The binder covers a surface of loops, helices and strands on an asparaginase from the DPANN group, where aromatic and aliphatic side chains lie among charged ones.

Target sequence: MAIRIFVTGGTIDSVDYKSEEEAPKDASSAIPKLLRDARVSVECNVDVVFFKDSRFVNNSDRGILLQKCRECKEERIVVTHGSITMADTAAHLGNAKLEKTVVLMGAITPAKKENSDAQFNIGFAIAAVQFLPKGVYIAMNGRVFAWNNVRKNIKTGYFEETK

Starting design, an 88-residue minibinder: DFEIIYDDKSSKELKKLIEEGKLKVEGSIKEYQYVAIIDLETNERIQMSKEEDEDDDYVIPEYDEEKDELKVILKYKGKKYKFRIKEK

The two are predicted to dock like this:
């Protein structure tokens, strides 16, 4: 029923390689405004877990996120994440064999920018998390990938299957 | 595409590791200031970091804006390699 949204940073929230600064202390994510602007009517509970450029997300961070996924009551989880290492985080969560549906997503253009892909990607992820079987997935730019069949092609900027 | 600059002992030792199929290097310097170094024995990417670590392997990139190059410090199996990469 309700969807848990865990925020971890990335370009969707203007946390990218250009900032190189620590995450803001006040949990000032764009995700709540994105949901309001789109008139999202499914219950969404938003928590900031960490606020990082995904290049620098490490396995300790991924462990914190995993524990949050285990502890929350919701069985439908969306994770916002930077695109560069999103697949590594997906694999970390996928190998834990959660009995939940987890969809990772992000954006190539910050949510605050005109013509951002953020609005499309959040809507796509919200749909995917409600209809996919239990498991861990990446949902980006109109495509869904299982956690163990995905990589980011850094030359093209798109996610693609590995199998 | 990008190119690794093999101009010292450290980078030439890295070249041997790549040729032996132990590491793979991927990068997108201008777009992401990013380099991925994949340990082909484990099929895992070596963690990118801002700081060195005594216990863990790491990749530390630093963008050289004047030369449009990425300077990289790699720690792999306890040994450090320093090299540069540039986009073709």
């Amino acid at each position: 029923m309700a969807i848990r949204i865990f925020v971890t940073g990335g370009t969707i929230d203007s946390v990218d390689y250009k900032s190189e600064e620590e995450a803001p202390k006040d949990a000032s994510s764009a995700i709540p405004k994105l949901l309001r602007d789109a008139r999202v009517s499914v219950e969404c509970n938003v928590d900031v877990v960490f606020f990082k450029d995904s290049r620098f997300v490490n396995n300790s961070d991924r462990g914190i996120l995993l524990q949050k996924c285990r502890e929350c009551k919701e069985e439908r989880i969306v994770v916002t994440h930077g695109s560069i290492t999103m697949a590594d985080t997906a694999a970390h969560l996928g190998n834990a064999k959660l009995e939940k549906t987890v969809v990772l997503m992000g954006a190539i253009t910050p949510a605050k920018k005109e013509n951002s892909d953020a609005q499309f990607n959040i809507g796509f992820a919200i749909a995917a998390v409600q209809f996919l079987p239990k498991g861990v997935y990446i949902a980006m730019n109109g495509r869904v990938f299982a956690w163990n069949n995905v990589r980011k092609n850094i030359k093209t900027g798109y996610f693609e299957e590995t199998k | 595409d990008f190119e690794i600059i093999y101009d010292d002992k450290s980078s030439k030792e890295l070249k041997k590791l790549i040729e032996e199929g132990k590491l793979k290097v991927e990068g997108s310097i201008k777009e992401y200031q990013y380099v991925a170094i994949i340990d082909l024995e484990t099929n895992e990417r070596i963690q990118m970091s801002k700081e060195e670590d005594e216990d863990d392997d790491y990749v530390i990139p630093e963008y050289d804006e004047e030369k449009d190059e990425l300077k990289v410090i790699l720690k792999y199996k306890g040994k450090k390699y320093k090299f540069r990469i540039k986009e073709k």

At the outset, binder Y32 and Y34 rest against target I84, binder M48 and K50 meet target F56, and binder R45 pairs with target D88. All structures here are predicted, and the binding outcomes are computed from them, not measured. Each mutant is made from and compared with the reference, the best design so far.

## Mutant 1: K50Q

Would the binder be predicted to bind better or worse after K50Q?

Result: Worse, apparently. The binder's loop lysine lies against target F56, and with glutamine the complex cannot be modelled with confidence. Losing the positive charge may be the cause.

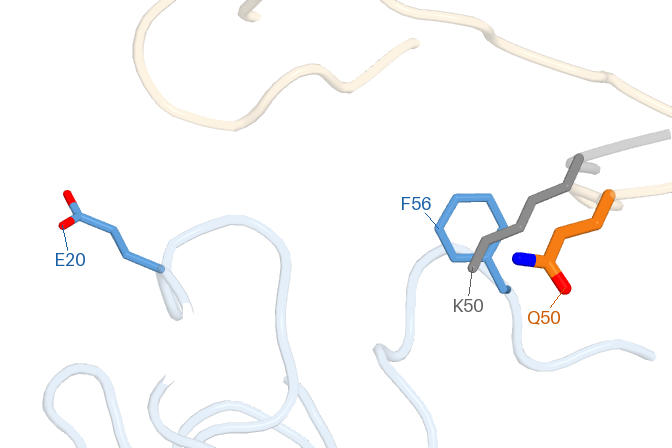
K50Q near target E20 and F56, with the old side chain gray, the new one orange and target residues blue. Dashes in these pictures mark polar contacts in a single prediction; only those that persist from model to model count as bonds in the text.

## Mutant 2: K50F

Is K50F expected to be affinity-enhancing or affinity-reducing?

Result: Expected to be reducing. An aromatic ring might seem a natural partner for target F56, yet this uncharged replacement also leaves the binder without a reliable placement.

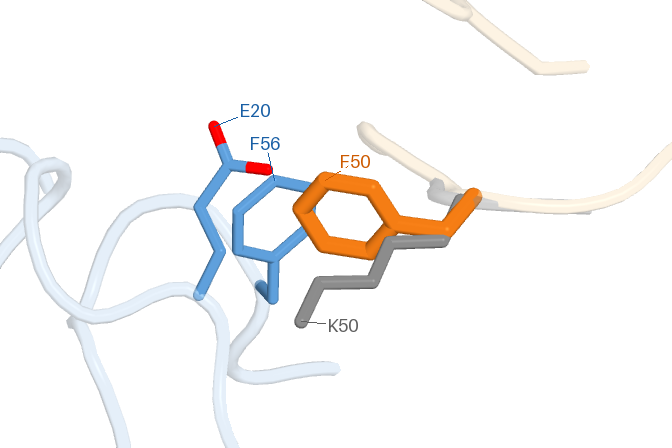
K50F laid onto the reference pose, near target E20 and F56.

## Mutant 3: R45E

Is the R45E mutant predicted to bind the target more strongly?

Result: No, it appears to bind more weakly. R45, on the binder's fourth strand, forms a salt bridge with target D88. Glutamate gives no trustworthy arrangement of the complex, plausibly because it sets one acid against another.

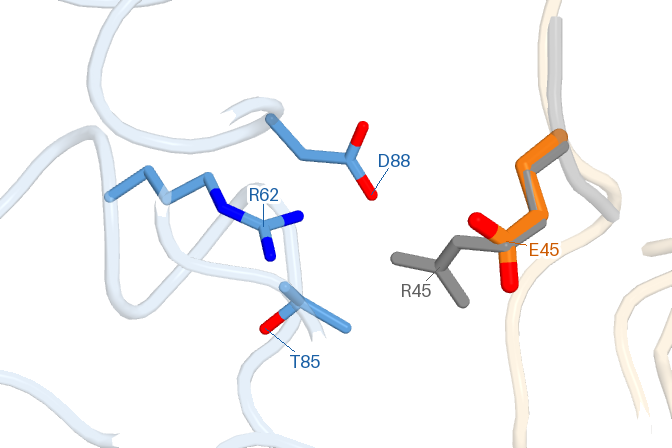
R45E laid onto the reference pose, with target R62, T85 and D88.

## Mutant 4: Y34D

Would modelled binding be better or worse after Y34D?

Result: Worse, it seems. From the binder's third strand, Y34 leans on target R55 and I84. With aspartate the binder's position becomes uncertain, suggesting that a short acid cannot replace the ring's broad surface, even beside an arginine.

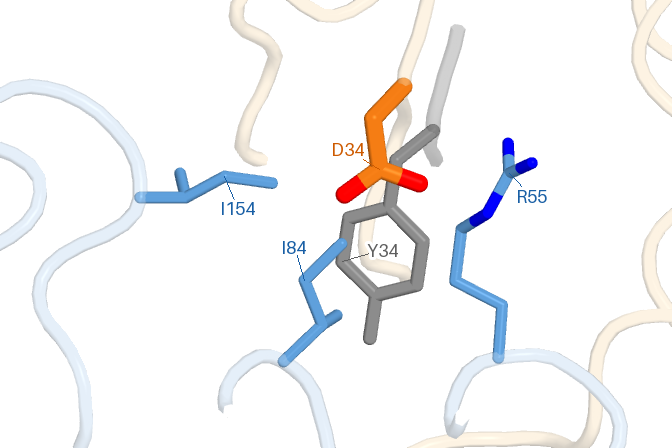
Y34D with target R55, I84 and I154.

## Mutant 5: R45K

Should we expect R45K to raise or lower affinity?

Result: It is expected to raise it. Lysine keeps the salt bridge to target D88, also packs against that residue, and avoids the arginine's close approach to target R62. Relief of that like-charge repulsion may explain the gain, although binder Q47 loses touch with target N58. R45K is carried forward.

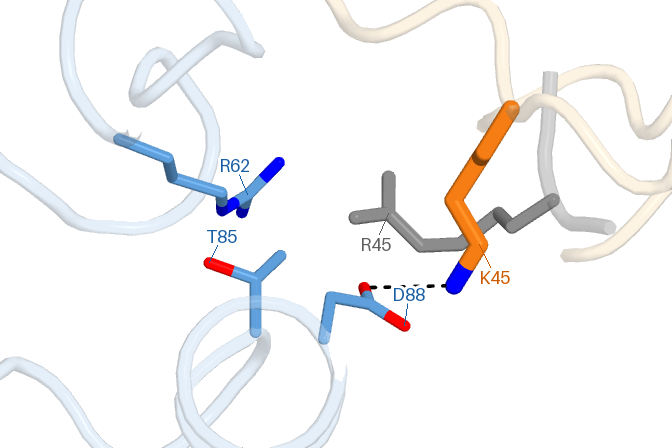
R45K with target R62, T85 and D88.

## Mutant 6: S28I

Is S28I predicted to strengthen binding?

Result: No, it appears to weaken it. S28, on the binder's second strand, touches target I154, whereas the bulkier isoleucine finds no lasting contact and the binder shifts. Binder I29 now reaches I154 and binder Q47 engages target N58, but binder Y32 loses both I154 and its hydrogen bond to target K152. The rearrangement seems to cost more than it returns.

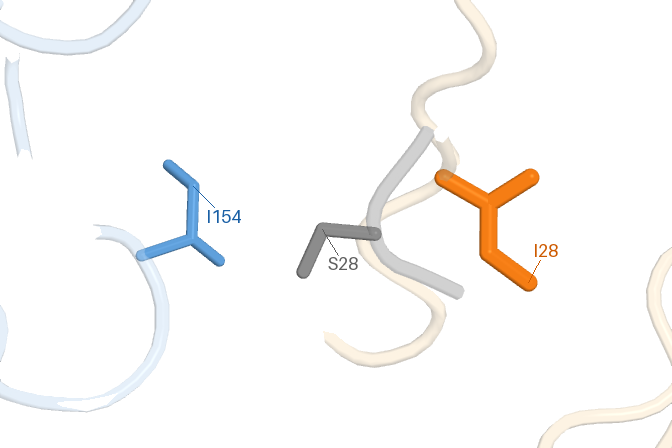
S28I beside target I154.

## Mutant 7: I29N

Would the binder be expected to bind better or worse after I29N?

Result: Better. Isoleucine at this second-strand position has no consistent partner, while asparagine touches target I154 and hydrogen-bonds to its backbone. Binder Q47 also gains a hydrogen bond to the backbone of target V57 and contact with N58. These additions presumably outweigh the losses: binder S28 and Y32 leave I154, and Y32 gives up its hydrogen bond to target K152. The reference becomes I29N/R45K.

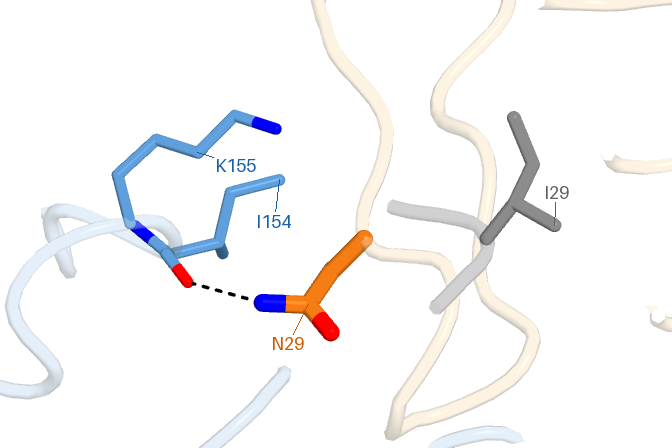
I29N with target I154 and K155.

## Mutant 8: Q33V

Is Q33V expected to enhance or reduce affinity?

Result: Expected to do neither. This third-strand binder position holds target R55 through a backbone hydrogen bond, which valine also makes. The reference keeps Q33.

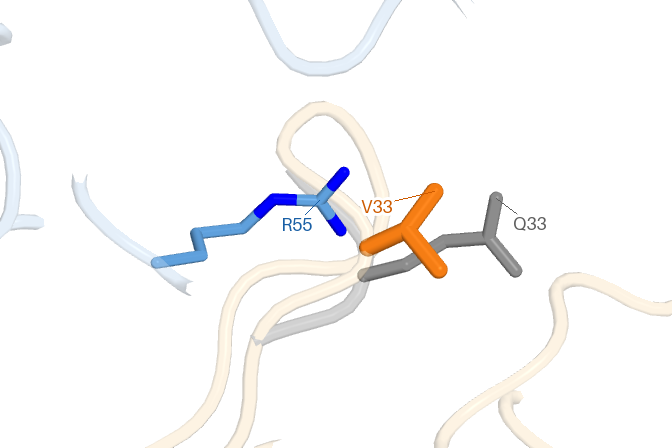
Q33V beside target R55.

## Mutant 9: K50F

On the I29N/R45K reference, is K50F predicted to give stronger binding?

Result: No, it appears to give far weaker binding. Both lysine and phenylalanine lie against target F56, so the contacts do not explain the drop.

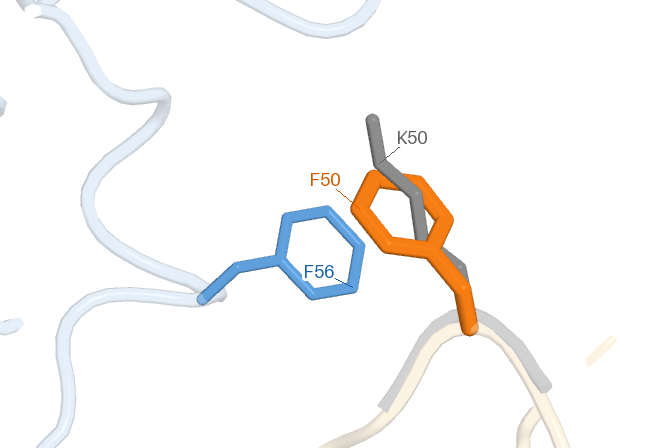
K50F beside target F56.

## Mutant 10: Y32W

Would predicted binding be better or worse after Y32W?

Result: Better. In the reference, this binder loop tyrosine touches target Y17 and I84 and makes a backbone hydrogen bond to R55. Tryptophan retains these and extends to target K152, I154 and G157. Its larger ring system probably covers the patch more fully, though binder N29 stops packing against I154. The reference becomes I29N/Y32W/R45K.

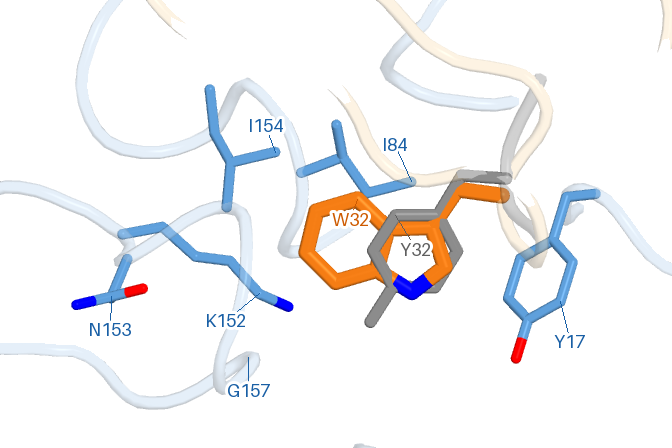
Y32W among target Y17, I84, K152, N153, I154 and G157.

## Mutant 11: Q33V

With binder W32 in place, is Q33V expected to be affinity-enhancing or affinity-reducing?

Result: Expected to be strongly reducing. The backbone hydrogen bond to target R55 survives, but binder E31 loses its hydrogen bond and packing with target Y17, and W32 loses target G157. Glutamine may support the adjoining loop as it sits with tryptophan, which would explain why the same mutation is tolerated beside tyrosine.

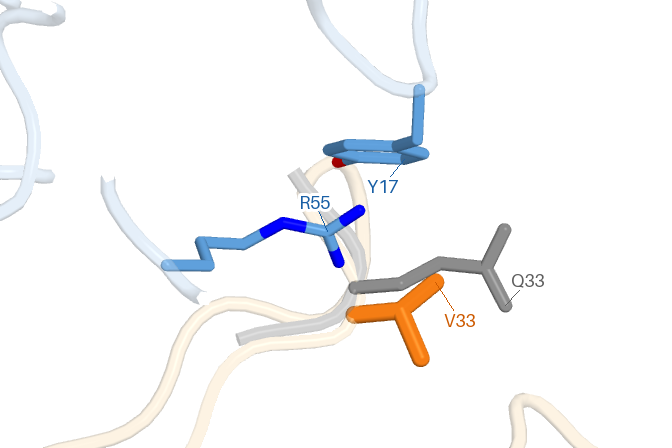
Q33V with target Y17 and R55.

## Mutant 12: K50R

Is the K50R mutant predicted to bind more strongly?

Result: No, it appears comparable. Arginine maintains the contact with target F56, though it approaches the like-charged target R55. Its length and positive charge may be what let it stand in for lysine. The reference keeps K50.

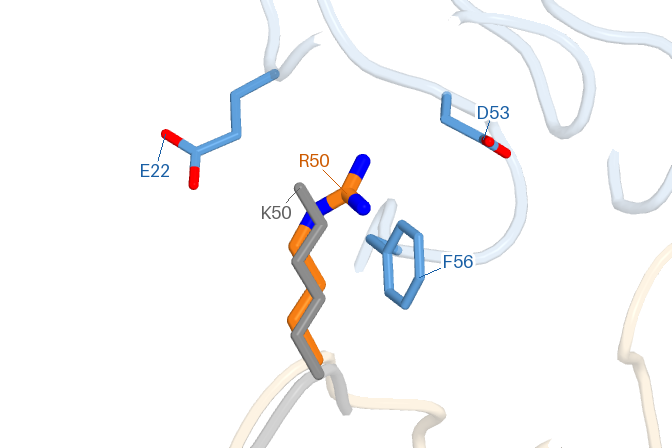
K50R with target E22, D53 and F56.

## Mutant 13: W32L

Would the binder be predicted to bind better or worse after W32L?

Result: Worse, apparently. Leucine keeps target Y17, I84 and the backbone hydrogen bond to R55, but seems too small to reach K152, I154 and G157. Binder E31 also lets go of Y17, and a new hydrogen bond from binder Q47 to the R55 backbone does not appear to compensate.

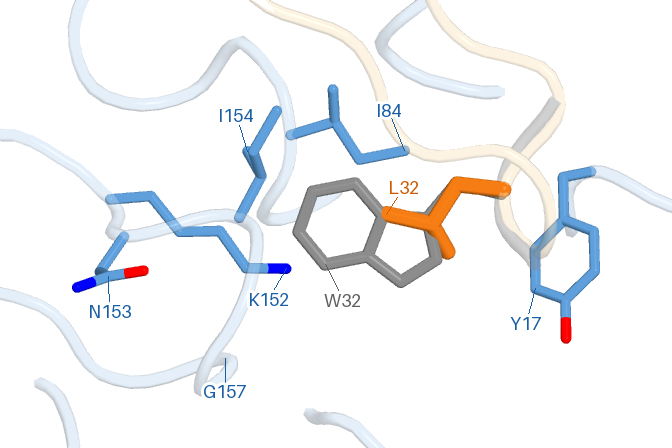
W32L among target Y17, I84, K152, N153, I154 and G157.

## Mutant 14: K45Y

Is K45Y expected to raise or lower affinity?

Result: Expected to lower it sharply. Tyrosine only grazes target D88, where lysine provides both packing and a salt bridge. Binder Q47 gains a hydrogen bond to the backbone of target R55, but the lost charge pair probably matters more.

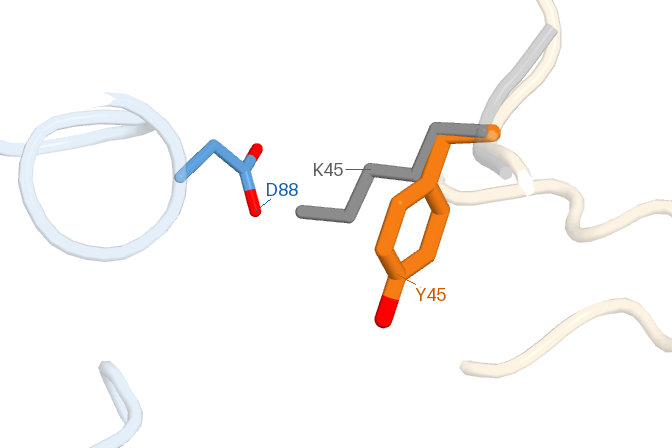
K45Y beside target D88.

## Mutant 15: K50F

On the I29N/Y32W/R45K reference, is K50F predicted to strengthen binding?

Result: No, it again appears to weaken it. Contact with target F56 persists and offers no explanation. Only arginine, among the replacements tried, matches lysine here, so attraction to nearby target acids such as E22 may matter, although no salt bridge is seen.

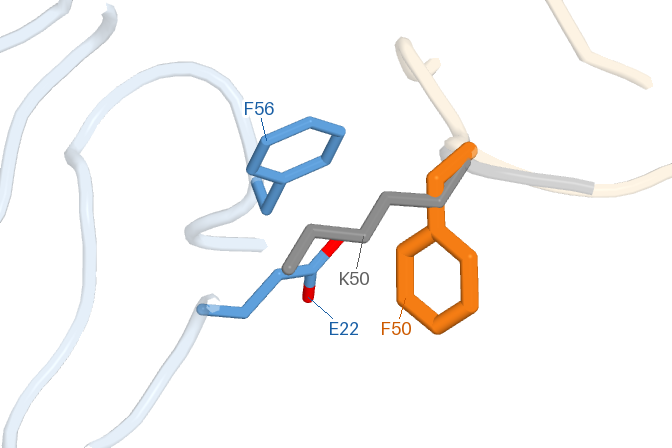
K50F with target E22 and F56.

## What this target wants

The best design is I29N/Y32W/R45K, which is predicted to bind far better than the starting design and has a confidently modelled interface.

Final sequence: DFEIIYDDKSSKELKKLIEEGKLKVEGSNKEWQYVAIIDLETNEKIQMSKEEDEDDDYVIPEYDEEKDELKVILKYKGKKYKFRIKEK

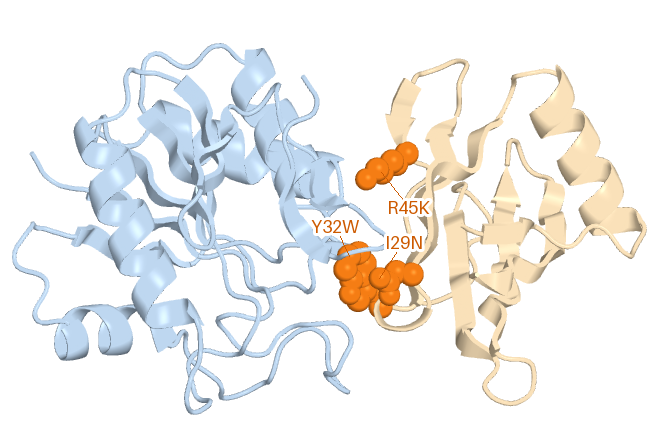
The whole final complex, with the target pale blue, the binder pale orange and the I29N/Y32W/R45K side chains as orange spheres.

The predictions favor a large aromatic at binder position 32, where tryptophan spans target Y17, I84, K152, I154 and G157, and the tyrosine at 34, against target R55, I84 and I154. They favor lysine at binder position 45 to pair with target D88, and asparagine at 29 to hydrogen-bond to the backbone of target I154. Beside target F56, binder position 50 does best with a long, positive side chain, either lysine or arginine.

Binder E31 on target Y17, binder Q47 on target V57 and N58, and binder M48 on target R55 and F56 complete the interface, though no mutant tests them directly.

On the binder, the predictions argue against an acid at 34 or 45, tyrosine at 45, glutamine or phenylalanine at 50, isoleucine at 28 and leucine at 32. They also favor keeping Q33 over valine once W32 is present, so a mutation that looks harmless deserves another test when its neighbor changes.